Scientist: Our target is the plasmid stabilization system protein: MVEIIWTELALSDLNDIAEYIALENVVAAKQLVQTVFTKVERLADFPESGRVPPELEHLNYREVVVSPCRVFYKYDDAKVRILFVMRAERDLRRLMLTKQ

The starting design is a nanobody: QLQLQESGPGLVKPSETLSLTCTVSGGSVSRLVFGWGWIRQPPGKGLEWIGHISQLEPPKYNPSLENRVTISVDTSKNQFSLKLSSVTAADTAVYYCARGLLGYIRGSSGGSYYRGQGTLVTVSS

A model of the two together, with the target as the first chain:
Amino acid sequence: MVEIIWTELALSDLNDIAEYIALENVVAAKQLVQTVFTKVERLADFPESGRVPPELEHLNYREVVVSPCRVFYKYDDAKVRILFVMRAERDLRRLMLTKQ
Amino acid sequence: QLQLQESGPGLVKPSETLSLTCTVSGGSVSRLVFGWGWIRQPPGKGLEWIGHISQLEPPKYNPSLENRVTISVDTSKNQFSLKLSSVTAADTAVYYCARGLLGYIRGSSGGSYYRGQGTLVTVSS
């Protein structure tokens, strides 16, 4: 069975998106969080089921999309690492290049 | 870095209420993606889930304990607590507070939760 490891960054990202949604719709925020966790848990059985993000096709990333979230992960050494979460409209390449 | 620290009396008399507090630092009890809960390990036994609470769900408790257990959150102090009423010697255990992902503070959940170092509570005259 593949181990799922959430980074603190990814959890913080998901939380920030969910809190933003919760300002107007707490039920939707709860459902988003639950759906993300459910979809990510399936990666334990199907670690390569996420798609390759087109802007990162050479960098060994995969993603699970649960609107408005894009959940980015890598799979190696029998581990799935959930690395960060973005809103779908964000420019991923710009964000990656400006990270320190 | 996240720290969870259990505090409370290590000795409780039978029929009284066991009361523990978990102080959270390096994180916030009000974050939506986390659940906050309690598990215990009686001497020579496995881990037993007591219950958990979050910002988005009502508390959920182990059915075998639910008539005696209350978990609450104090966001102003960044703490959450356990009260277990009418204790007997069977409630002697190491008690752990824990942060998990929503729905994953159920004892043997894999590396999806973070827990404190535990505190022994002995129920004895």
């Amino acid at each position: 069975m593949v181990e799922i490891i959430w980074t603190e960054l990814a959890l913080s990202d998901l939380n920030d998106i969910a809190e933003y949604i919760a300002l107007e719709n707490v039920v939707a925020a709860k459902q988003l969080v639950q759906t993300v966790f459910t979809k990510v848990e399936r990666l334990a059985d199907f670690p390569e089921s996420g798609r390759v993000p087109p802007e990162l096709e050479h960098l060994n990333y995969r993603e699970v999309v649960v609107s408005p979230c894009r959940v980015f992960y890598k799979y190696d050494d029998a581990k799935v690492r959930i690395l960060f979460v973005m809103r779908a409209e964000r420019d991923l390449r710009r964000l990656m290049l400006t990270k320190q | 870095q996240l720290q969870l620290q259990e505090s409370g009396p290590g000795l409780v008399k039978p029929s009284e209420t066991l009361s523990l507090t978990c102080t959270v630092s390096g994180g916030s009890v009000s974050r939506l993606v986390f659940g906050w809960g309690w598990i215990r390990q009686p001497p020579g036994k496995g881990l037993e889930w007591i219950g958990h609470i979050s910002q988005l769900e009502p508390p959920k408790y182990n059915p075998s304990l639910e008539n005696r257990v209350t978990i609450s959150v104090d966001t102003s102090k960044n703490q959450f607590s356990l009260k277990l009423s009418s204790v007997t010697a069977a409630d002697t255990a190491v008690y752990y507070c824990a942060r998990g992902l929503l729905g994953y503070i159920r004892g043997s959940s894999g590396g999806s939760y973070y827990r404190g170092q535990g505190t022994l509570v002995t129920v004895s005259s």

How does it sit on the target?

Colleague: It lies across a mostly helical face. Numbering each chain sequentially, the binder's CDR1 places Arg31, Leu32, Val33 and Phe34 along the target helix spanning Leu11 to Glu19. In CDR2, Leu56 and Glu57 rest against target Lys30, and Glu57 hydrogen-bonds to target Gln34. In CDR3, Arg99 forms a salt bridge with target Glu8, Leu101 meets target Trp6, Leu11 and Phe37, Leu102 also touches Phe37, and Tyr104 lies against target Glu41. All structures and effects here are computed, not measured.

Scientist: With that as the baseline, is V33T/L56D/L101K neutral for binding?

Colleague: No, it is predicted to be highly detrimental. Binder Val33 normally nestles against target Leu14, Asn15 and Val33, while Leu101 covers a hydrophobic patch. This candidate has no reliable pose. Polar and charged groups probably suit those surfaces poorly, but no single mutation can be blamed.

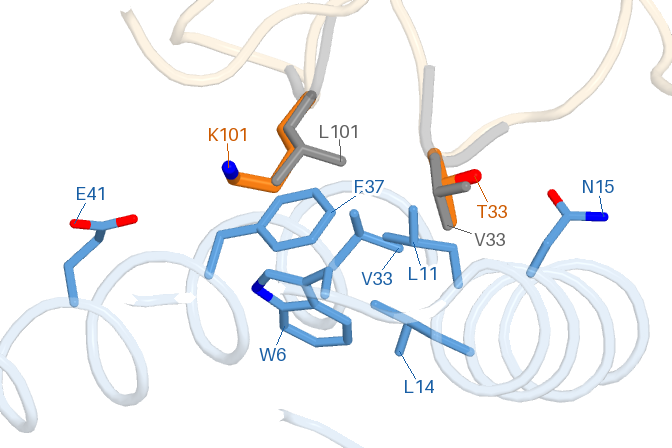
V33T and L101K are shown near target Trp6, Leu11, Leu14 and Phe37, with old side chains gray, new ones orange and target residues blue. Throughout, dashed lines are the polar contacts of just the one model drawn; only those that persist from model to model count as bonds in the text.

Scientist: Tell me what R31A does to affinity.

Colleague: It raises predicted affinity and becomes the baseline. Binder Arg31 hydrogen-bonds to target Ser12 and leans on Asn15, whereas alanine only grazes Asn15 and Glu19. Confining a long, charged side chain there may cost more than its contacts return.

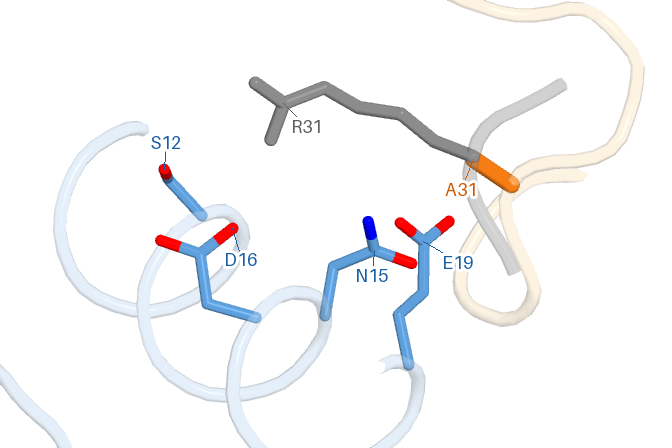
R31A is shown with target Ser12, Asn15, Asp16 and Glu19.

Scientist: Is the A31H/V33L/G110Q candidate a better binder than the baseline?

Colleague: No, it is predicted to be far poorer. In the baseline, binder Ala31 makes only light contact, Gly110 brushes target Glu3, and Val33 fits among target Leu14, Asn15, Val33 and Phe37. All the replacements are larger, so crowding is plausible, but the candidate cannot be placed with confidence.

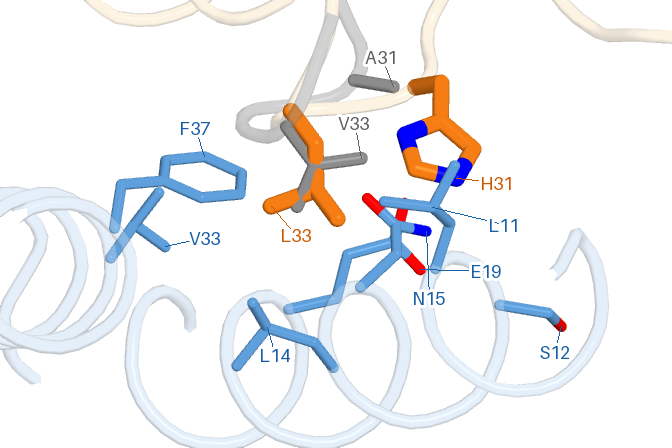
V33L and A31H are shown with target Leu14, Asn15, Glu19, Val33 and Phe37.

Scientist: Which direction does binding move with R106I?

Colleague: Predicted binding stays flat, so the baseline stands. Neither arginine nor isoleucine at this CDR3 position keeps contact with the target, which may be why losing the charge matters little.

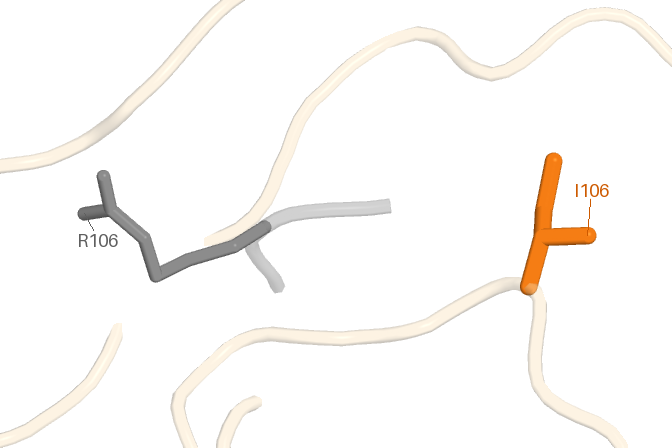
R106I is shown with the old binder overlaid on the new pose and no target residue close enough to draw.

Scientist: Characterise the effect of L102F on binding.

Colleague: It is neutral in the predictions, and leucine stays. Both side chains lie against target Phe37, so the aromatic ring seems to offer nothing beyond the hydrophobic contact that leucine already supplies.

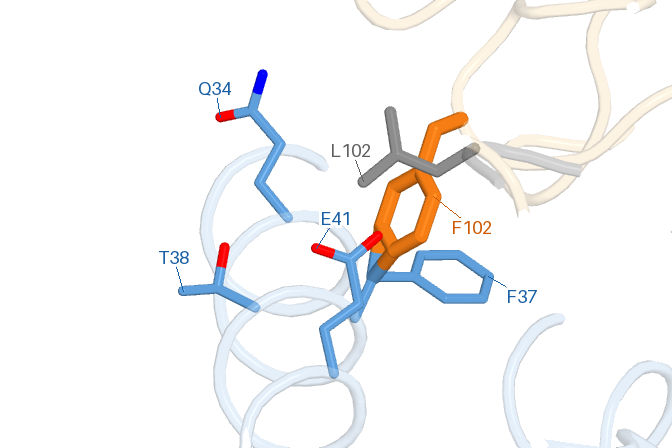
L102F is shown with target Gln34, Phe37, Thr38 and Glu41.

Scientist: Is G35S a neutral change as far as binding goes?

Colleague: No, it is predicted to be beneficial and is carried forward. Neither residue at this CDR1 position steadily touches the target, but binder Leu102 gains contact with target Val33. Serine allows less backbone freedom than glycine, so it might help indirectly by steadying the loops.

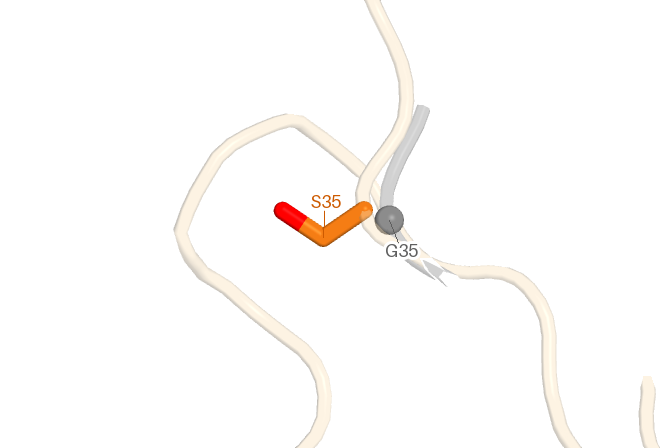
G35S is shown with no target residue close enough to draw.

Scientist: What does L32D/L56F/S112K do to affinity?

Colleague: It sharply lowers predicted affinity. In the baseline, binder Leu32 rests on target Ala18 and Glu19, Leu56 lies against target Lys30, and Ser112 skims target Trp6. No dependable pose emerges for the candidate. Aspartate could be repelled by Glu19, though the added bulk at 56 or charge at 112 could also contribute.

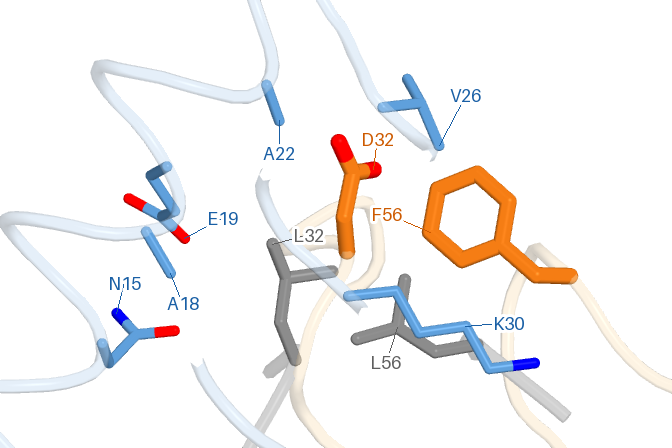
L32D and L56F are shown with target Asn15, Ala18, Glu19 and Lys30.

Scientist: Does the E57V version bind better than the baseline?

Colleague: No, it is expected to bind more weakly. Binder Glu57 hydrogen-bonds to target Gln34, which valine hardly reaches. Binder Gln55 gains a backbone hydrogen bond with target Lys30, but Leu102 loses target Val33, and Tyr104 loses its hydrogen bond to target Glu41. The glutamate may help position the wider interface, and it stays.

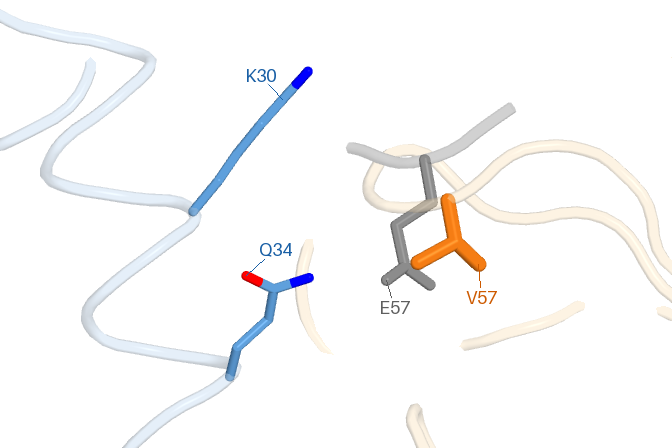
E57V is shown with target Lys30 and Gln34.

Scientist: Which way does binding move with Q55K?

Colleague: Upward, by prediction, making this the baseline. Neither glutamine nor lysine at this CDR2 position holds a steady target contact, so the contacts leave the gain unexplained.

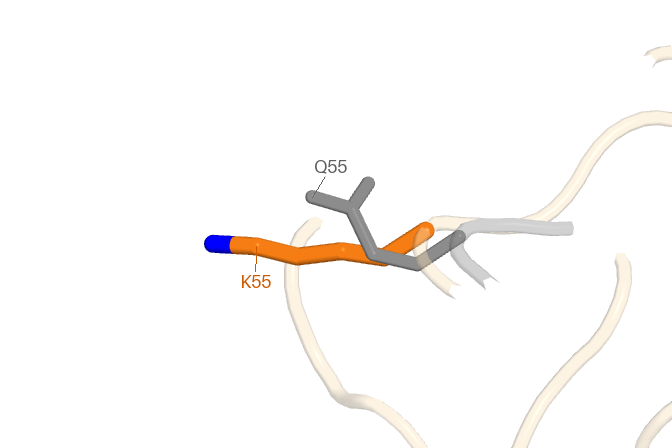
Q55K is shown with no target residue within drawing range.

Scientist: Characterise the effect of V29I.

Colleague: Neutral: computed binding is essentially unaltered, and valine stays. This CDR1 position has no lasting target contact before or after, so the extra carbon probably adds nothing to the interface.

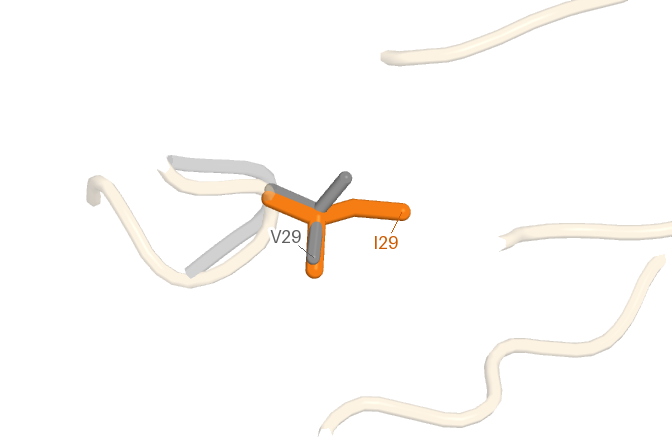
V29I is shown without target residues, as none is near enough.

Scientist: Is L32I/L101I/L102F neutral for binding?

Colleague: No, it is predicted to be strongly detrimental. Binder Ile32 keeps the backbone hydrogen bond with target Asn15 and the contacts with Ala18 and Glu19. Ile101 retains target Leu11 and Phe37 and adds Trp6. Phe102 keeps target Phe37 but trades Val33 for Gln34, which loses its hydrogen bond to binder Glu57. With so much preserved, the contacts hardly explain the size of the drop. Isoleucine branches closer to the backbone than leucine and may fit less comfortably.

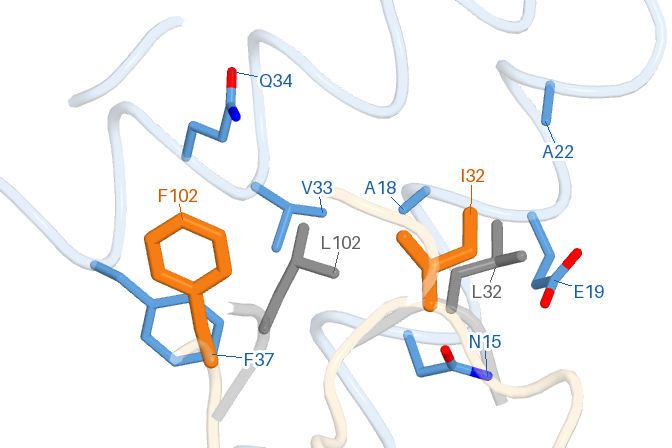
L32I and L102F are shown with target Asn15, Ala18, Glu19, Gln34 and Phe37.

Scientist: Tell me what L102F alone does to affinity on this baseline.

Colleague: It leaves predicted affinity about unchanged and is not kept. Leucine touches target Val33 and Phe37, while phenylalanine meets Lys30, Val33 and Gln34. Binder Glu57 again loses its hydrogen bond, perhaps offset by the new packing. The previous drop therefore seems to need one or both isoleucines.

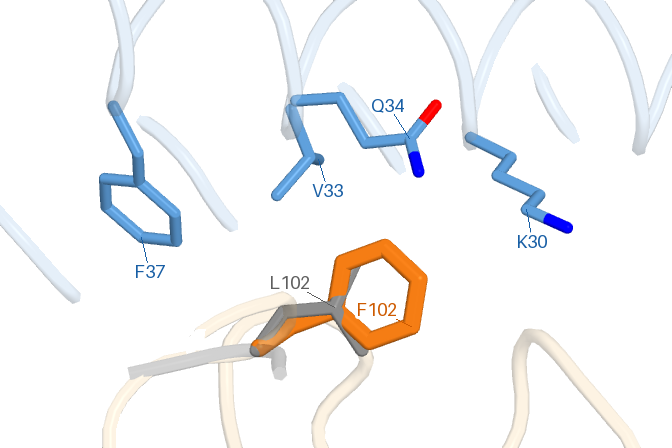
L102F is shown with target Lys30, Val33, Gln34 and Phe37.

Scientist: Is the R106I/S108D/S112Q candidate a better binder than the baseline?

Colleague: Yes, it is predicted to be better, and all three mutations carry forward. Where binder Ser112 only brushes target Trp6, glutamine lies against it and hydrogen-bonds to its backbone. Positions 106 and 108 make no steady contact either way, and binder Leu102 loses target Phe37. A longer amide side chain reaching the target's strand is a plausible explanation, but this candidate does not isolate it.

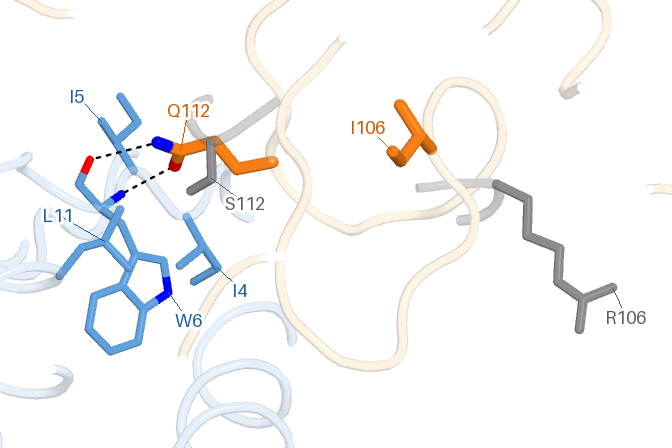
S112Q and R106I are shown with target Ile4, Ile5, Trp6 and Leu11.

Scientist: Which direction does binding move with Y104S?

Colleague: Nowhere much in the predictions, so tyrosine stays. Binder Tyr104 touches target Phe37 and hydrogen-bonds to Glu41, and serine does neither. Binder Leu102 regains Phe37, which may compensate.

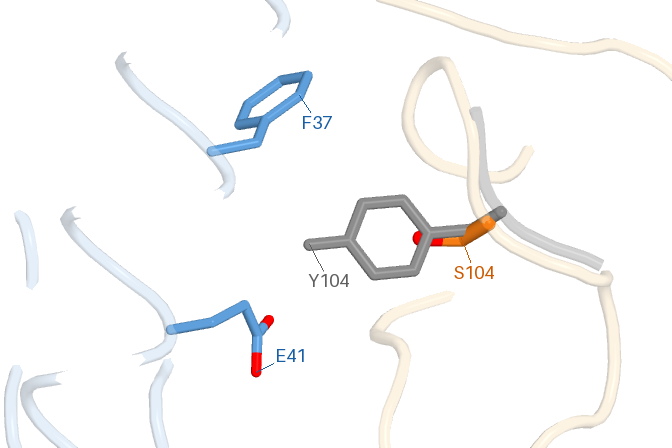
Y104S is shown with target Phe37 and Glu41.

Scientist: Characterise L102F now that the baseline carries Gln112.

Colleague: Neutral again for predicted binding, and it is not adopted. Leucine touches target Val33, and phenylalanine adds Lys30 and Gln34, while binder Glu57 loses its hydrogen bond to Gln34. The exchange appears roughly even.

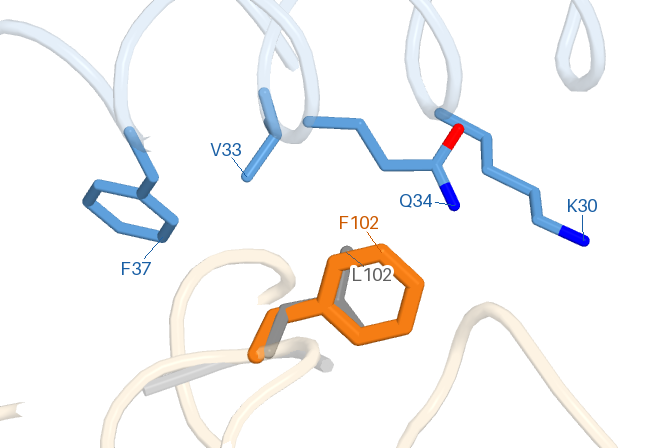
L102F is shown beside target Lys30, Val33, Gln34 and Phe37.

Scientist: Is Y104F a neutral change?

Colleague: Yes, it is predicted to be neutral, and the baseline holds. The ring still rests on target Phe37 and Glu41, but without the hydroxyl it cannot hydrogen-bond to Glu41. That bond seems to be worth little, perhaps because water can replace it.

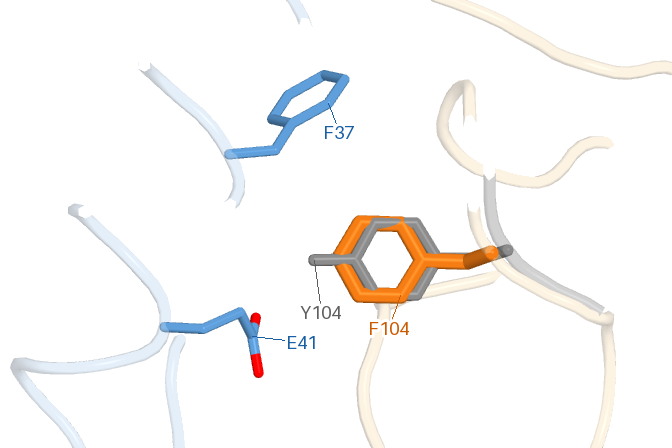
Y104F is shown with target Phe37 and Glu41.

Scientist: Tell me what L102A/Y104R/Q112N does to affinity.

Colleague: It lowers computed affinity. Binder Ala102 gives up target Val33 and only grazes Phe37. Arg104 replaces tyrosine's contacts with a salt bridge to target Glu41, and Asn112 preserves the interactions with target Trp6. CDR2 also changes: Lys55 gains a backbone hydrogen bond with target Lys30, and Leu56 reaches target Val33 and Gln34, but Glu57 loses its packing and salt bridge with Lys30 and its hydrogen bond to Gln34. The losses seem to outweigh the gains, though each mutation's share is unknown.

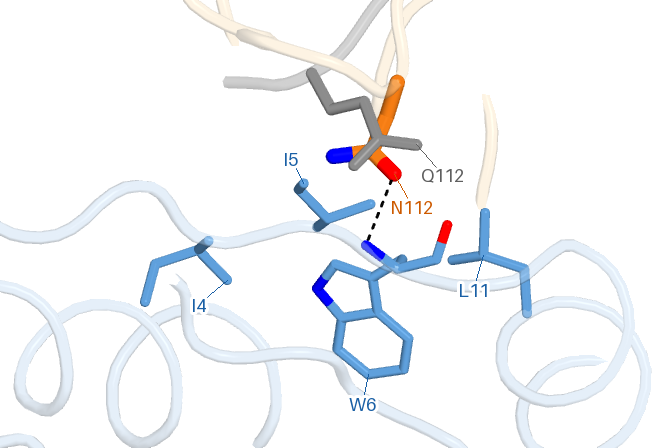
Q112N is shown with target Ile4, Ile5, Trp6 and Leu11.

Scientist: Is the L101I version a better binder than the baseline?

Colleague: No, it is predicted to be poorer. Both isomers touch target Leu11 and Phe37, and binder Val33 even gains contact with Phe37, so lost contacts do not explain it. Leucine's shape probably suits this patch better, which could also account for part of the drop with L32I/L101I/L102F.

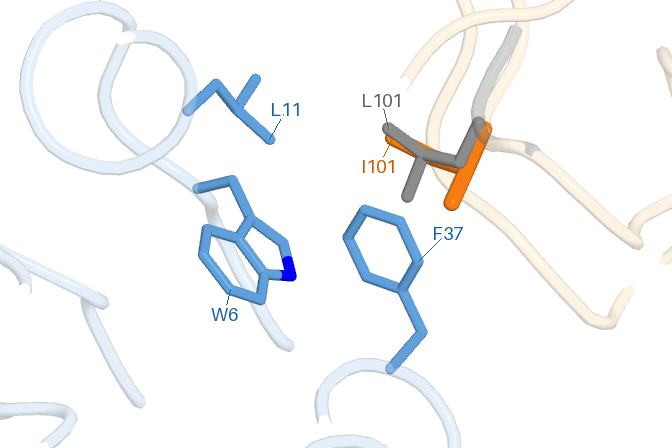
L101I is shown with target Trp6, Leu11 and Phe37.

Scientist: Which design comes out best overall?

Colleague: The one carrying R31A/G35S/Q55K/R106I/S108D/S112Q. It is predicted to bind far better than the start, and its interface is modelled with confidence.

Its sequence is: QLQLQESGPGLVKPSETLSLTCTVSGGSVSALVFSWGWIRQPPGKGLEWIGHISKLEPPKYNPSLENRVTISVDTSKNQFSLKLSSVTAADTAVYYCARGLLGYIIGDSGGQYYRGQGTLVTVSS

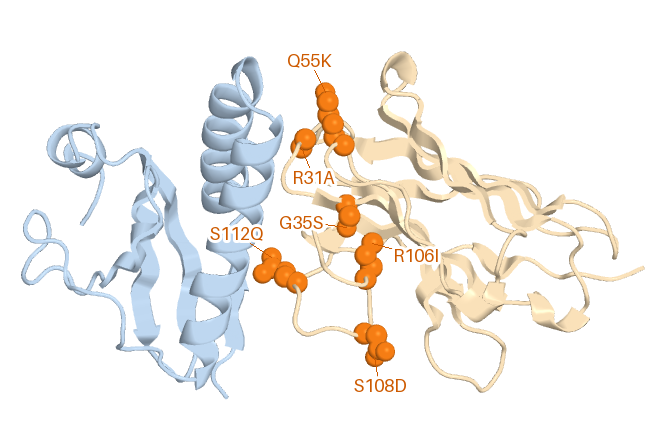
The whole final complex is shown with the target pale blue, the binder pale orange and side chains that differ from the start as orange spheres.

Scientist: What does this target want from a binder?

Colleague: The predictions favor a closely fitted hydrophobic centre. Binder Leu32 covers target Ala18 and Glu19, binder Val33 meets target Leu14 and Val33, and binder Phe34 meets target Leu11. Leu101 sits against target Leu11 and Phe37, where even isoleucine does worse. Around that centre, the preferred design has polar partners: binder Glu57 for target Lys30 and Gln34, Gln112 for the backbone of target Trp6, and Arg99 for target Glu8. Phe34 and Arg99 are never varied, and Gln112 is favored only as part of a set with Ile106 and Asp108.

The predictions also favor a small alanine at binder position 31, serine at 35 and lysine at 55, despite little or no direct contact. Position 102 accepts leucine or phenylalanine, and 104 accepts tyrosine, phenylalanine or serine. They argue against valine at 57, against L102A/Y104R/Q112N, and most strongly against combinations that bring charge, extra bulk or different branching to positions 32, 33, 56 and 101.